Mutating a nanobody against a bacterial multi-ubiquitin domain-containing protein

The target is a bacterial multi-ubiquitin domain-containing protein, with this sequence: MEQQQRIGTQVEGKFFTIFVDGKEFHLEQSTITGGEIMDLAGISRDVGLIQILEDGTQVQVQPDEVVELQPGRRFKKAPRFVRG

The starting nanobody, numbered sequentially along the chain, is: DVQLVESGGGLVQAGGSLGLSCAASGTKSERNVMGWYRQAPGKQREMVATSLDSGIRVYADSAKGRFTISRDNAKNTVYLQMNSLKPEDTAVYYCNYFEVISDGGTYDYWGQGTQVTVSS

Predicted complex (target, then binder):
């Protein structure tokens, strides 16, 4: 088991690291909307956005929903279903 | 259809500062991402900083704290202020303009690049 490490330069300045579909982003702001996350990651707003919480729970993020940033927040594009 | 015009590159001594600008014309979407990438000889092109029309700003680790991206949405122009420059910042810097459309396409446009050279 790796020992608990002191958090280095992350978050203590102005920057927050998030992940969208595994791609890493370093944001200067402390808040962002779901729509802005989708724009940043090249996801059509029609597709939708999912936040993956630390316990693995997945929640939908609406385009106008404001997300408070913390280091390591994870997102992915919403799955599409095809009937038939 | 989108055209990008970059300016501001040049030669500067280590520790110095340099400002880049890039104006986009022919744009049709109010929702877009503009930014700066760079490519040094023998290396892959890498993101330096990007900005959404909404004001969200994203930086590479190598740029945060030294570089500042800003934009003027009325002019469709993005700026990169580079401070505390180091020889490893030497590269061709490219402006990038990127749109996401509702029918599933993404469109990237690139400028021709401007050389930034930082001497020791």
């Amino acid at each position: 088991m790796e020992q608990q490490q002191r958090i280095g330069t992350q978050v203590e300045g102005k920057f927050f690291t998030i992940f969208v579909d595994g791609k890493e982003f370093h944001l200067e702001q402390s808040t962002i909307t779901g729509g802005e996350i989708m724009d940043l990651a090249g996801i059509s707003r029609d597709v939708g956005l999912i936040q993956i919480l630390e316990d693995g729970t997945q929640v939908q993020v609406q385009p106008d929903e404001v997300v408070e940033l913390q280091p390591g927040r994870r997102f992915k594009k919403a799955p599409r279903f095809v009937r038939g | 259809d989108v055209q990008l015009v970059e300016s501001g590159g040049g030669l500067v001594q280590a520790g110095g500062s340099l400002g880049l600008s890039c104006a986009a014309s022919g744009t049709k979407s109010e929702r877009n991402v503009m930014g700066w990438y760079r490519q040094a000889p023998g290396k892959q092109r890498e993101m330096v900083a990007t900005s959404l029309d909404s004001g969200i700003r994203v930086y590479a680790d190598s740029a945060k704290g030294r570089f500042t991206i800003s934009r003027d949405n009325a002019k469709n122009t993005v700026y990169l202020q580079m401070n505390s420059l180091k020889p490893e910042d030497t590269a061709v810097y490219y402006c990038n303009y990127f749109e996401v459309i509702s029918d599933g396409g993404t469109y990237d446009y690139w400028g021709q690049g401007t050389q930034v050279t930082v001497s020791s």

All structures and binding outcomes here come from prediction, and none has been measured.

The first variant is I56V in the binder's CDR2, where isoleucine lies against the target's Q29, I32 and E36. It ranks about level with the starting design, which remains the reference. The valine variant cannot be placed reliably on the target, so its contacts offer no explanation.

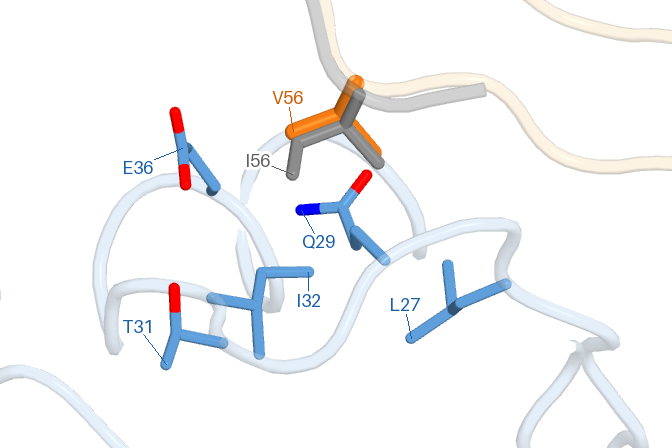
I56V, with the old side chain in gray, the new one in orange, and target residues including Q29, I32 and E36 in blue. The close-ups each come from a single predicted structure, whose polar contacts are dashed; a bond that most other predictions lack is treated as absent in the text.

V100T puts a hydroxyl on a CDR3 side chain that touches target loop residues G42 and S44. The modelled interaction is essentially unchanged, and valine stays. Threonine keeps only the S44 contact, and binder R57 loses a backbone hydrogen bond to target Q29. Its valine-like shape probably makes threonine an adequate substitute.

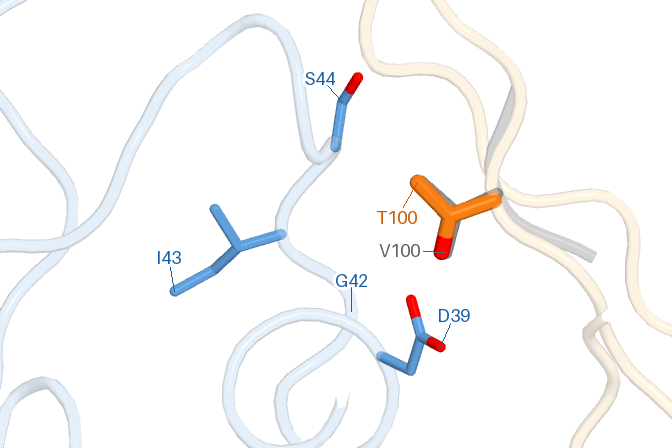
V100T beside target G42, I43 and S44.

S54G removes a CDR2 serine that hydrogen bonds to E36 on the target's helix. This variant ranks worse and is dropped. Its binding geometry is uncertain, but glycine has no hydroxyl to offer the carboxylate and may also loosen the loop.

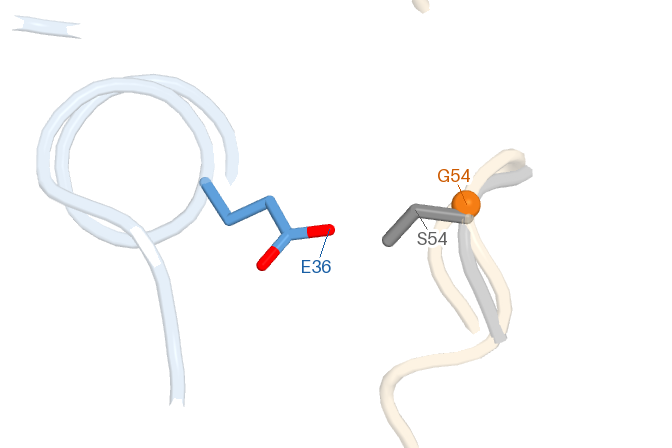
S54G with target E36.

In CDR2, T50 only grazes the target's L40, on the same helix. With T50L the modelled interaction gets stronger, and this variant becomes the reference. Leucine settles against L40, suggesting that its longer, nonpolar side chain fills a gap that threonine leaves open.

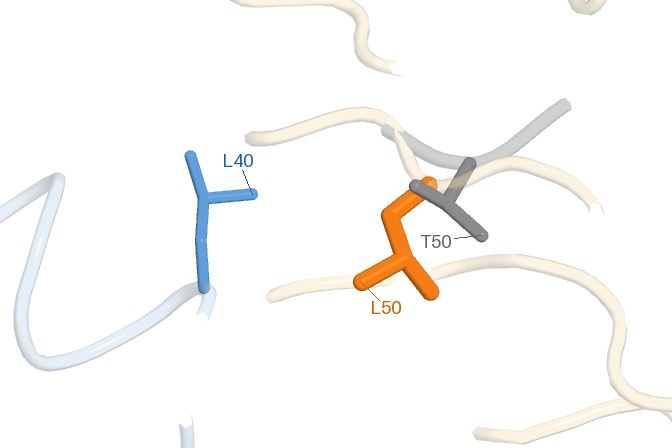
T50L with target L40.

R57I replaces a CDR2 arginine that forms a salt bridge with target E28 and backbone hydrogen bonds with E28 and Q29. The variant ranks far worse, so arginine stays. No dependable pose emerges. A branched hydrocarbon is presumably a poor partner for this polar, acidic loop.

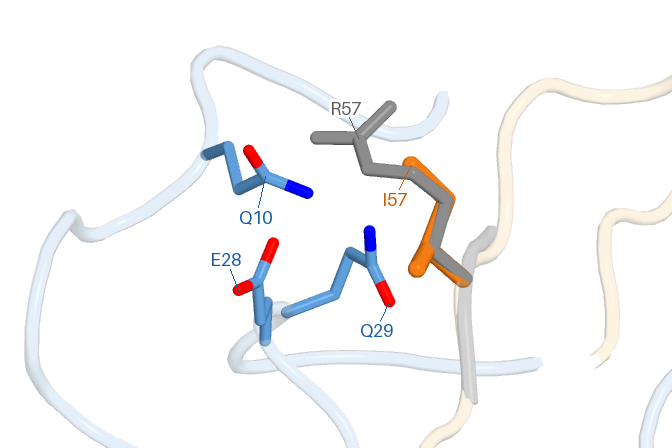
R57I near target Q10, E28 and Q29.

The binder's L52, also in CDR2, rests on target helix residues E36 and L40. L52R makes the modelled interaction much weaker and is discarded. The prediction does not settle on a binding mode. Despite the acidic residues nearby, this spot seems to need compact hydrophobic contact more than a long, charged side chain.

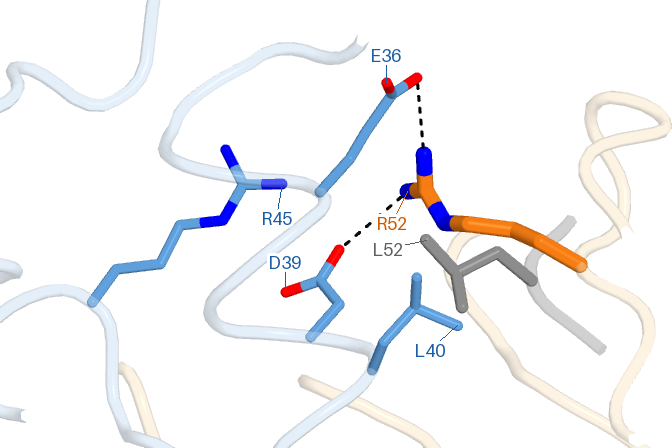
L52R among target E36, D39, L40 and R45.

R31W changes a CDR1 arginine that sits close to another positive charge, the target's R45. It ranks better and joins T50L in the reference. Tryptophan lies against target D39. The gain plausibly comes from relieving charge repulsion, with some help from the ring's contact surface.

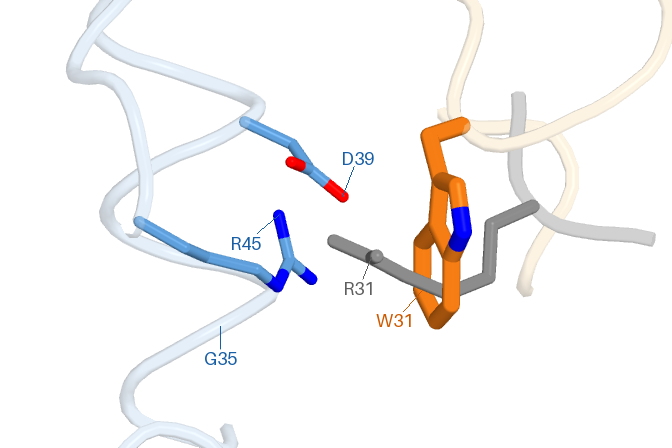
R31W with target G35, D39 and R45.

R57T puts a small polar residue in place of the binder arginine whose contact in the current reference is the salt bridge to target E28. The modelled interaction gets weaker, and the mutation is not kept. Threonine hydrogen bonds to E28 and Q29, with backbone bonds to both as well. These neutral interactions apparently replace only part of what the long, charged arginine provides.

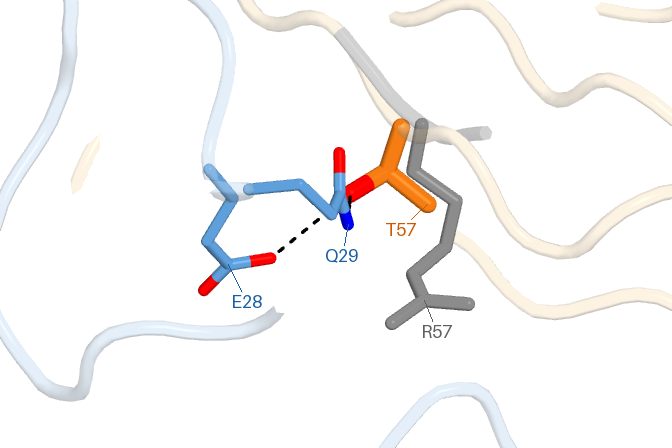
R57T beside target E28 and Q29.

W31Y exchanges the binder tryptophan resting on target D39 for a smaller aromatic. The ranking hardly moves, and W31 stays. Tyrosine leans on target R45 instead. Since the two rings do equally well with different partners, losing the arginine's charge probably matters more than either particular contact.

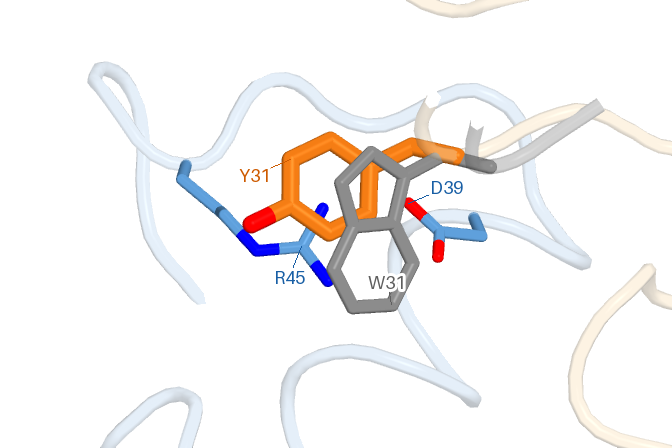
W31Y with target D39 and R45.

R57A cuts the binder's salt-bridge partner for target E28 back to a methyl group. It ranks far worse than the reference and is set aside. The complex has no reliable arrangement to inspect. Alanine and isoleucine both cost more than threonine, which suggests that this position needs a polar side chain able to engage the target loop.

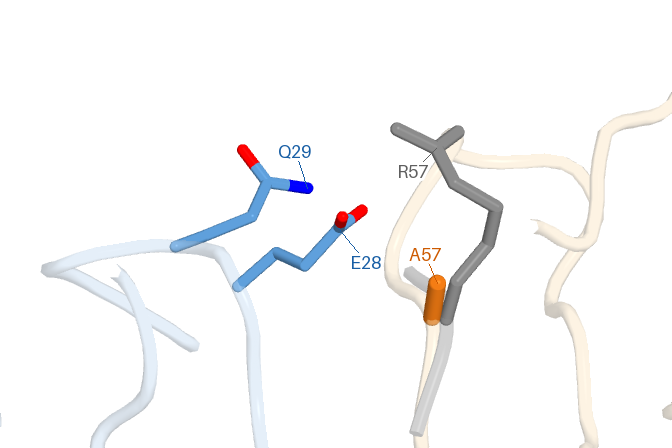
R57A beside target E28 and Q29.

V58A shortens a CDR2 valine that contacts a hydrophobic patch made of the target's strand residues F25 and L27 and helix residue L40. The modelled interaction gets much stronger, and the reference is now R31W/T50L/V58A. Alanine still touches F25 and L40 but gives up L27. Elsewhere, binder N32 gains a hydrogen bond to target D39, binder I56 reaches target L40, and framework K64 hydrogen bonds to target H26. Gains spread so widely suggest that valine props the surfaces apart, and that a smaller side chain lets the nanobody seat more closely.

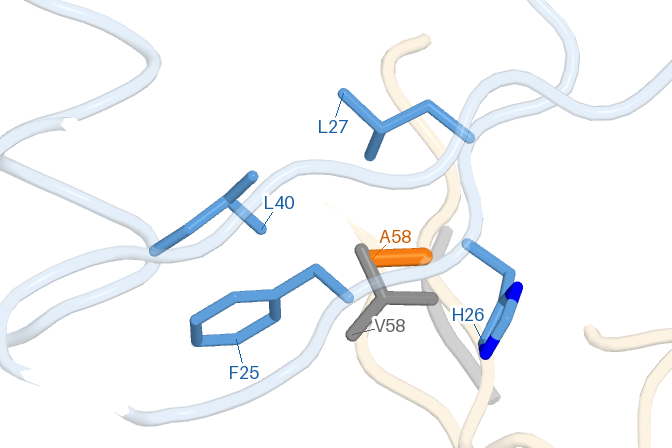
V58A against target F25, H26, L27 and L40.

I56Y introduces a large ring where the binder's isoleucine now fits among target Q29, I32, E36 and L40. The variant ranks far worse and is rejected. Tyrosine trades L40 for L27 and hydrogen bonds to the backbone of target T31, and the pose shifts. Binder D61 gains a backbone hydrogen bond to target H26, but binder N32, G55 and A58 lose their respective contacts with target D39, Q29 and F25. The ring appears too bulky to fit without displacing the rest of the interface.

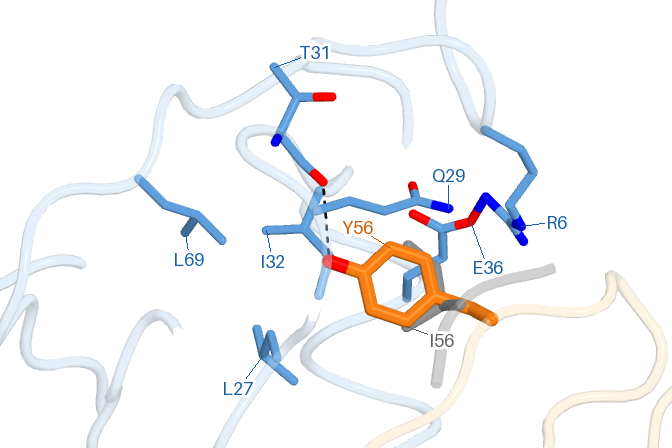
I56Y among target L27, Q29, T31, I32 and E36.

The binder's Y59 lays its side chain against target F15 and E28, while its backbone pairs with that of target H26. With Y59L the modelled interaction is much weaker, so tyrosine is retained. Leucine preserves the F15 contact and the backbone pairing but misses E28. Although binder R57 regains a backbone hydrogen bond to target Q29, the contacts that arrived with V58A disappear. The flat ring may help hold the nanobody in that closer seating.

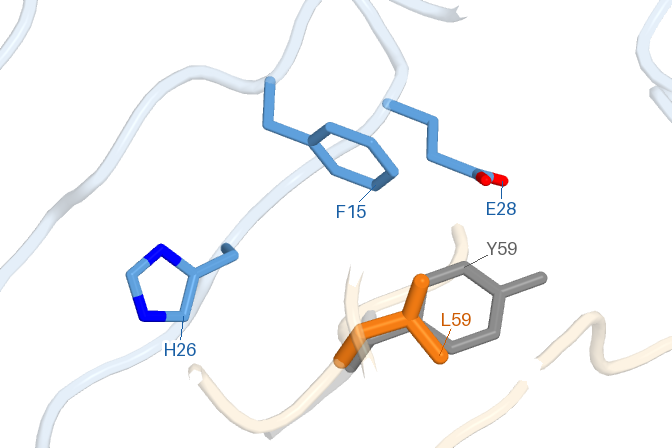
Y59L with target F15, H26 and E28.

F98Y adds a hydroxyl to a CDR3 ring that just brushes target D39, L40 and G42. The result is about even with the reference, which keeps F98. Tyrosine hydrogen bonds to the backbone of D39 and L40. Those bonds may do little more than repay the cost of taking the polar groups out of water.

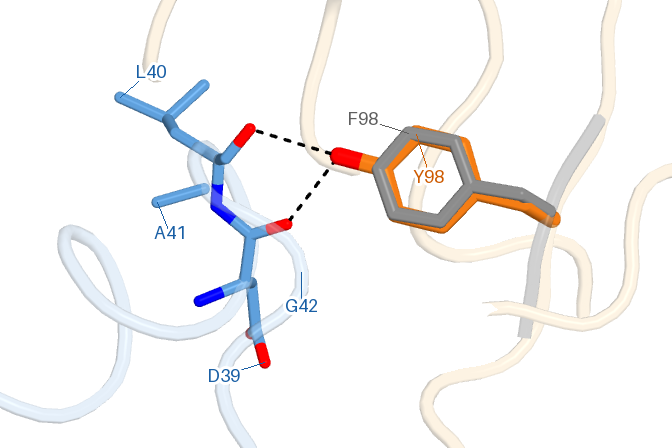
F98Y near target D39, L40 and G42.

I56V comes up again, now in a reference where the binder's isoleucine touches target L40 as well as Q29, I32 and E36. The modelled interaction holds steady, and isoleucine stays. Valine reaches all the same residues, so the extra methyl group seems dispensable. Binder F98 gains contact with target G42, while binder G55 loses its backbone hydrogen bond to target Q29 and binder Y59 parts from target E28.

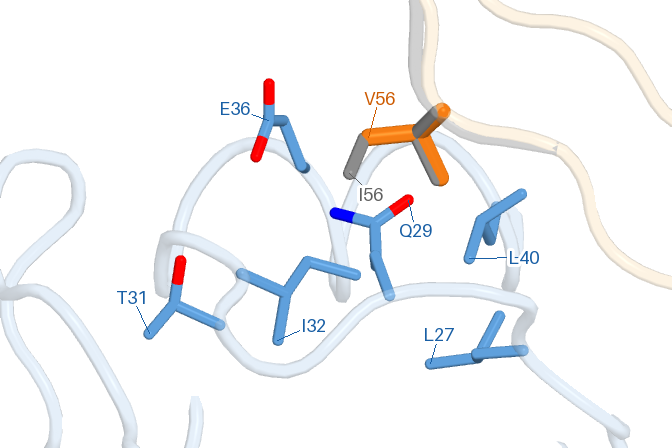
I56V among target Q29, I32, E36 and L40.

S102G strips the side chain from a CDR3 residue that has a backbone hydrogen bond with target S44. It ranks about the same and is not carried forward. Glycine only skims target S44, D46 and V47, while binder F98 moves against target G42. Either the hydrogen bond is worth little or the new contact offsets its loss.

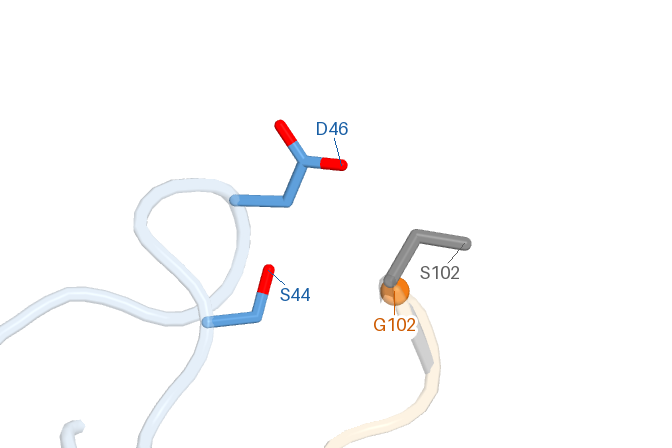
S102G beside target S44 and D46.

A58D places a carboxylate where the binder's alanine meets target F25 and L40. The modelled interaction becomes far weaker, and alanine stays. The variant cannot be positioned with confidence. Aspartate would probably bury an unpaired charge in a hydrophobic space that already seems tight for valine.

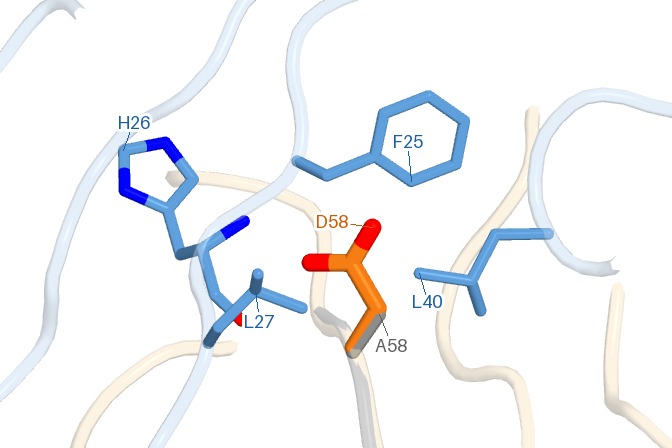
A58D laid onto the reference pose, with target F25, H26, L27 and L40.

I56T brings a polar side chain to the binder position surrounded by target Q29, I32, E36 and L40. There is no appreciable change in rank, and the reference stands. Threonine stays against Q29 and hydrogen bonds to Q29 and E36, which may compensate for the lost hydrophobic contact. Binder G55 loses its backbone bond to Q29, and target E28 loses both its contact with binder Y59 and its salt bridge to binder R57. That salt bridge alone, then, may not explain why position 57 is so sensitive.

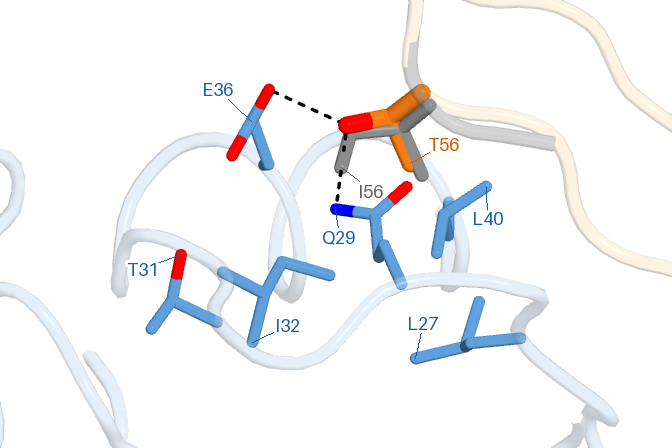
I56T with target Q29, I32, E36 and L40.

F98W enlarges the CDR3 ring that lies just within reach of target D39, L40 and G42. This variant ranks worse and is left behind. Tryptophan makes fuller contact with G42, so the contacts do not account for the decline, though the larger ring may fit awkwardly at the end of the helix.

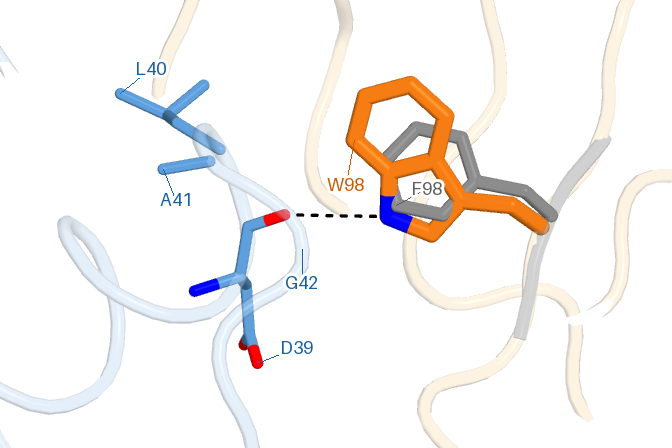
F98W near target D39, L40, A41 and G42.

The best design overall is R31W/T50L/V58A, which ranks far better than the start and has a confidently predicted interface: DVQLVESGGGLVQAGGSLGLSCAASGTKSEWNVMGWYRQAPGKQREMVALSLDSGIRAYADSAKGRFTISRDNAKNTVYLQMNSLKPEDTAVYYCNYFEVISDGGTYDYWGQGTQVTVSS

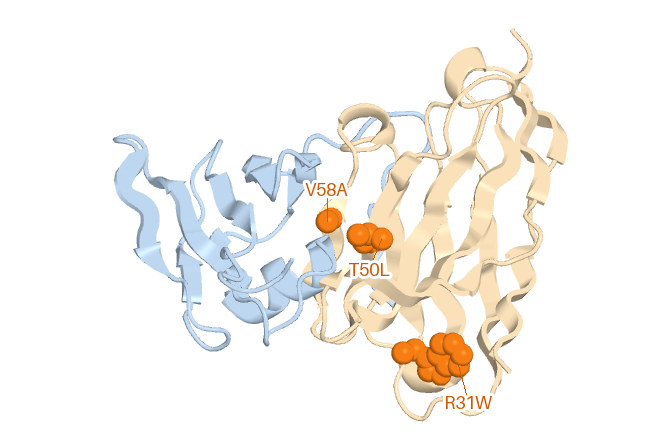
The whole complex, with the target in pale blue, the binder in pale orange and the side chains from R31W/T50L/V58A as orange spheres.

The predictions favor a binder whose CDR2 fits closely between the target's F25 to L27 strand and its E36 to L40 helix. Binder L50 and L52 supply hydrophobic cover for target L40, and position 58 does best with a small, nonpolar alanine. Position 56 accepts isoleucine, valine or threonine, all compact and branched. Around this core, the models prefer binder S54 for target E36, binder R57 for the target's E28 and Q29 loop, and binder Y59 against target F15, with its backbone paired to H26. Binder position 31 is better as an uncharged aromatic, although W31 is not among the main contacts of the finished complex. CDR3 is more forgiving, with the modest changes at 98, 100 and 102 making little difference.

The predictions disfavor a positive charge near target R45, arginine at binder position 52, aspartate at 58, and extra bulk in the form of tyrosine at 56 or tryptophan at 98. They also penalize removing the polar side chains at 54 and 57 or the ring at 59. A new hydrogen bond does not by itself improve predicted binding here, and the largest modelled gain comes from making one side chain smaller.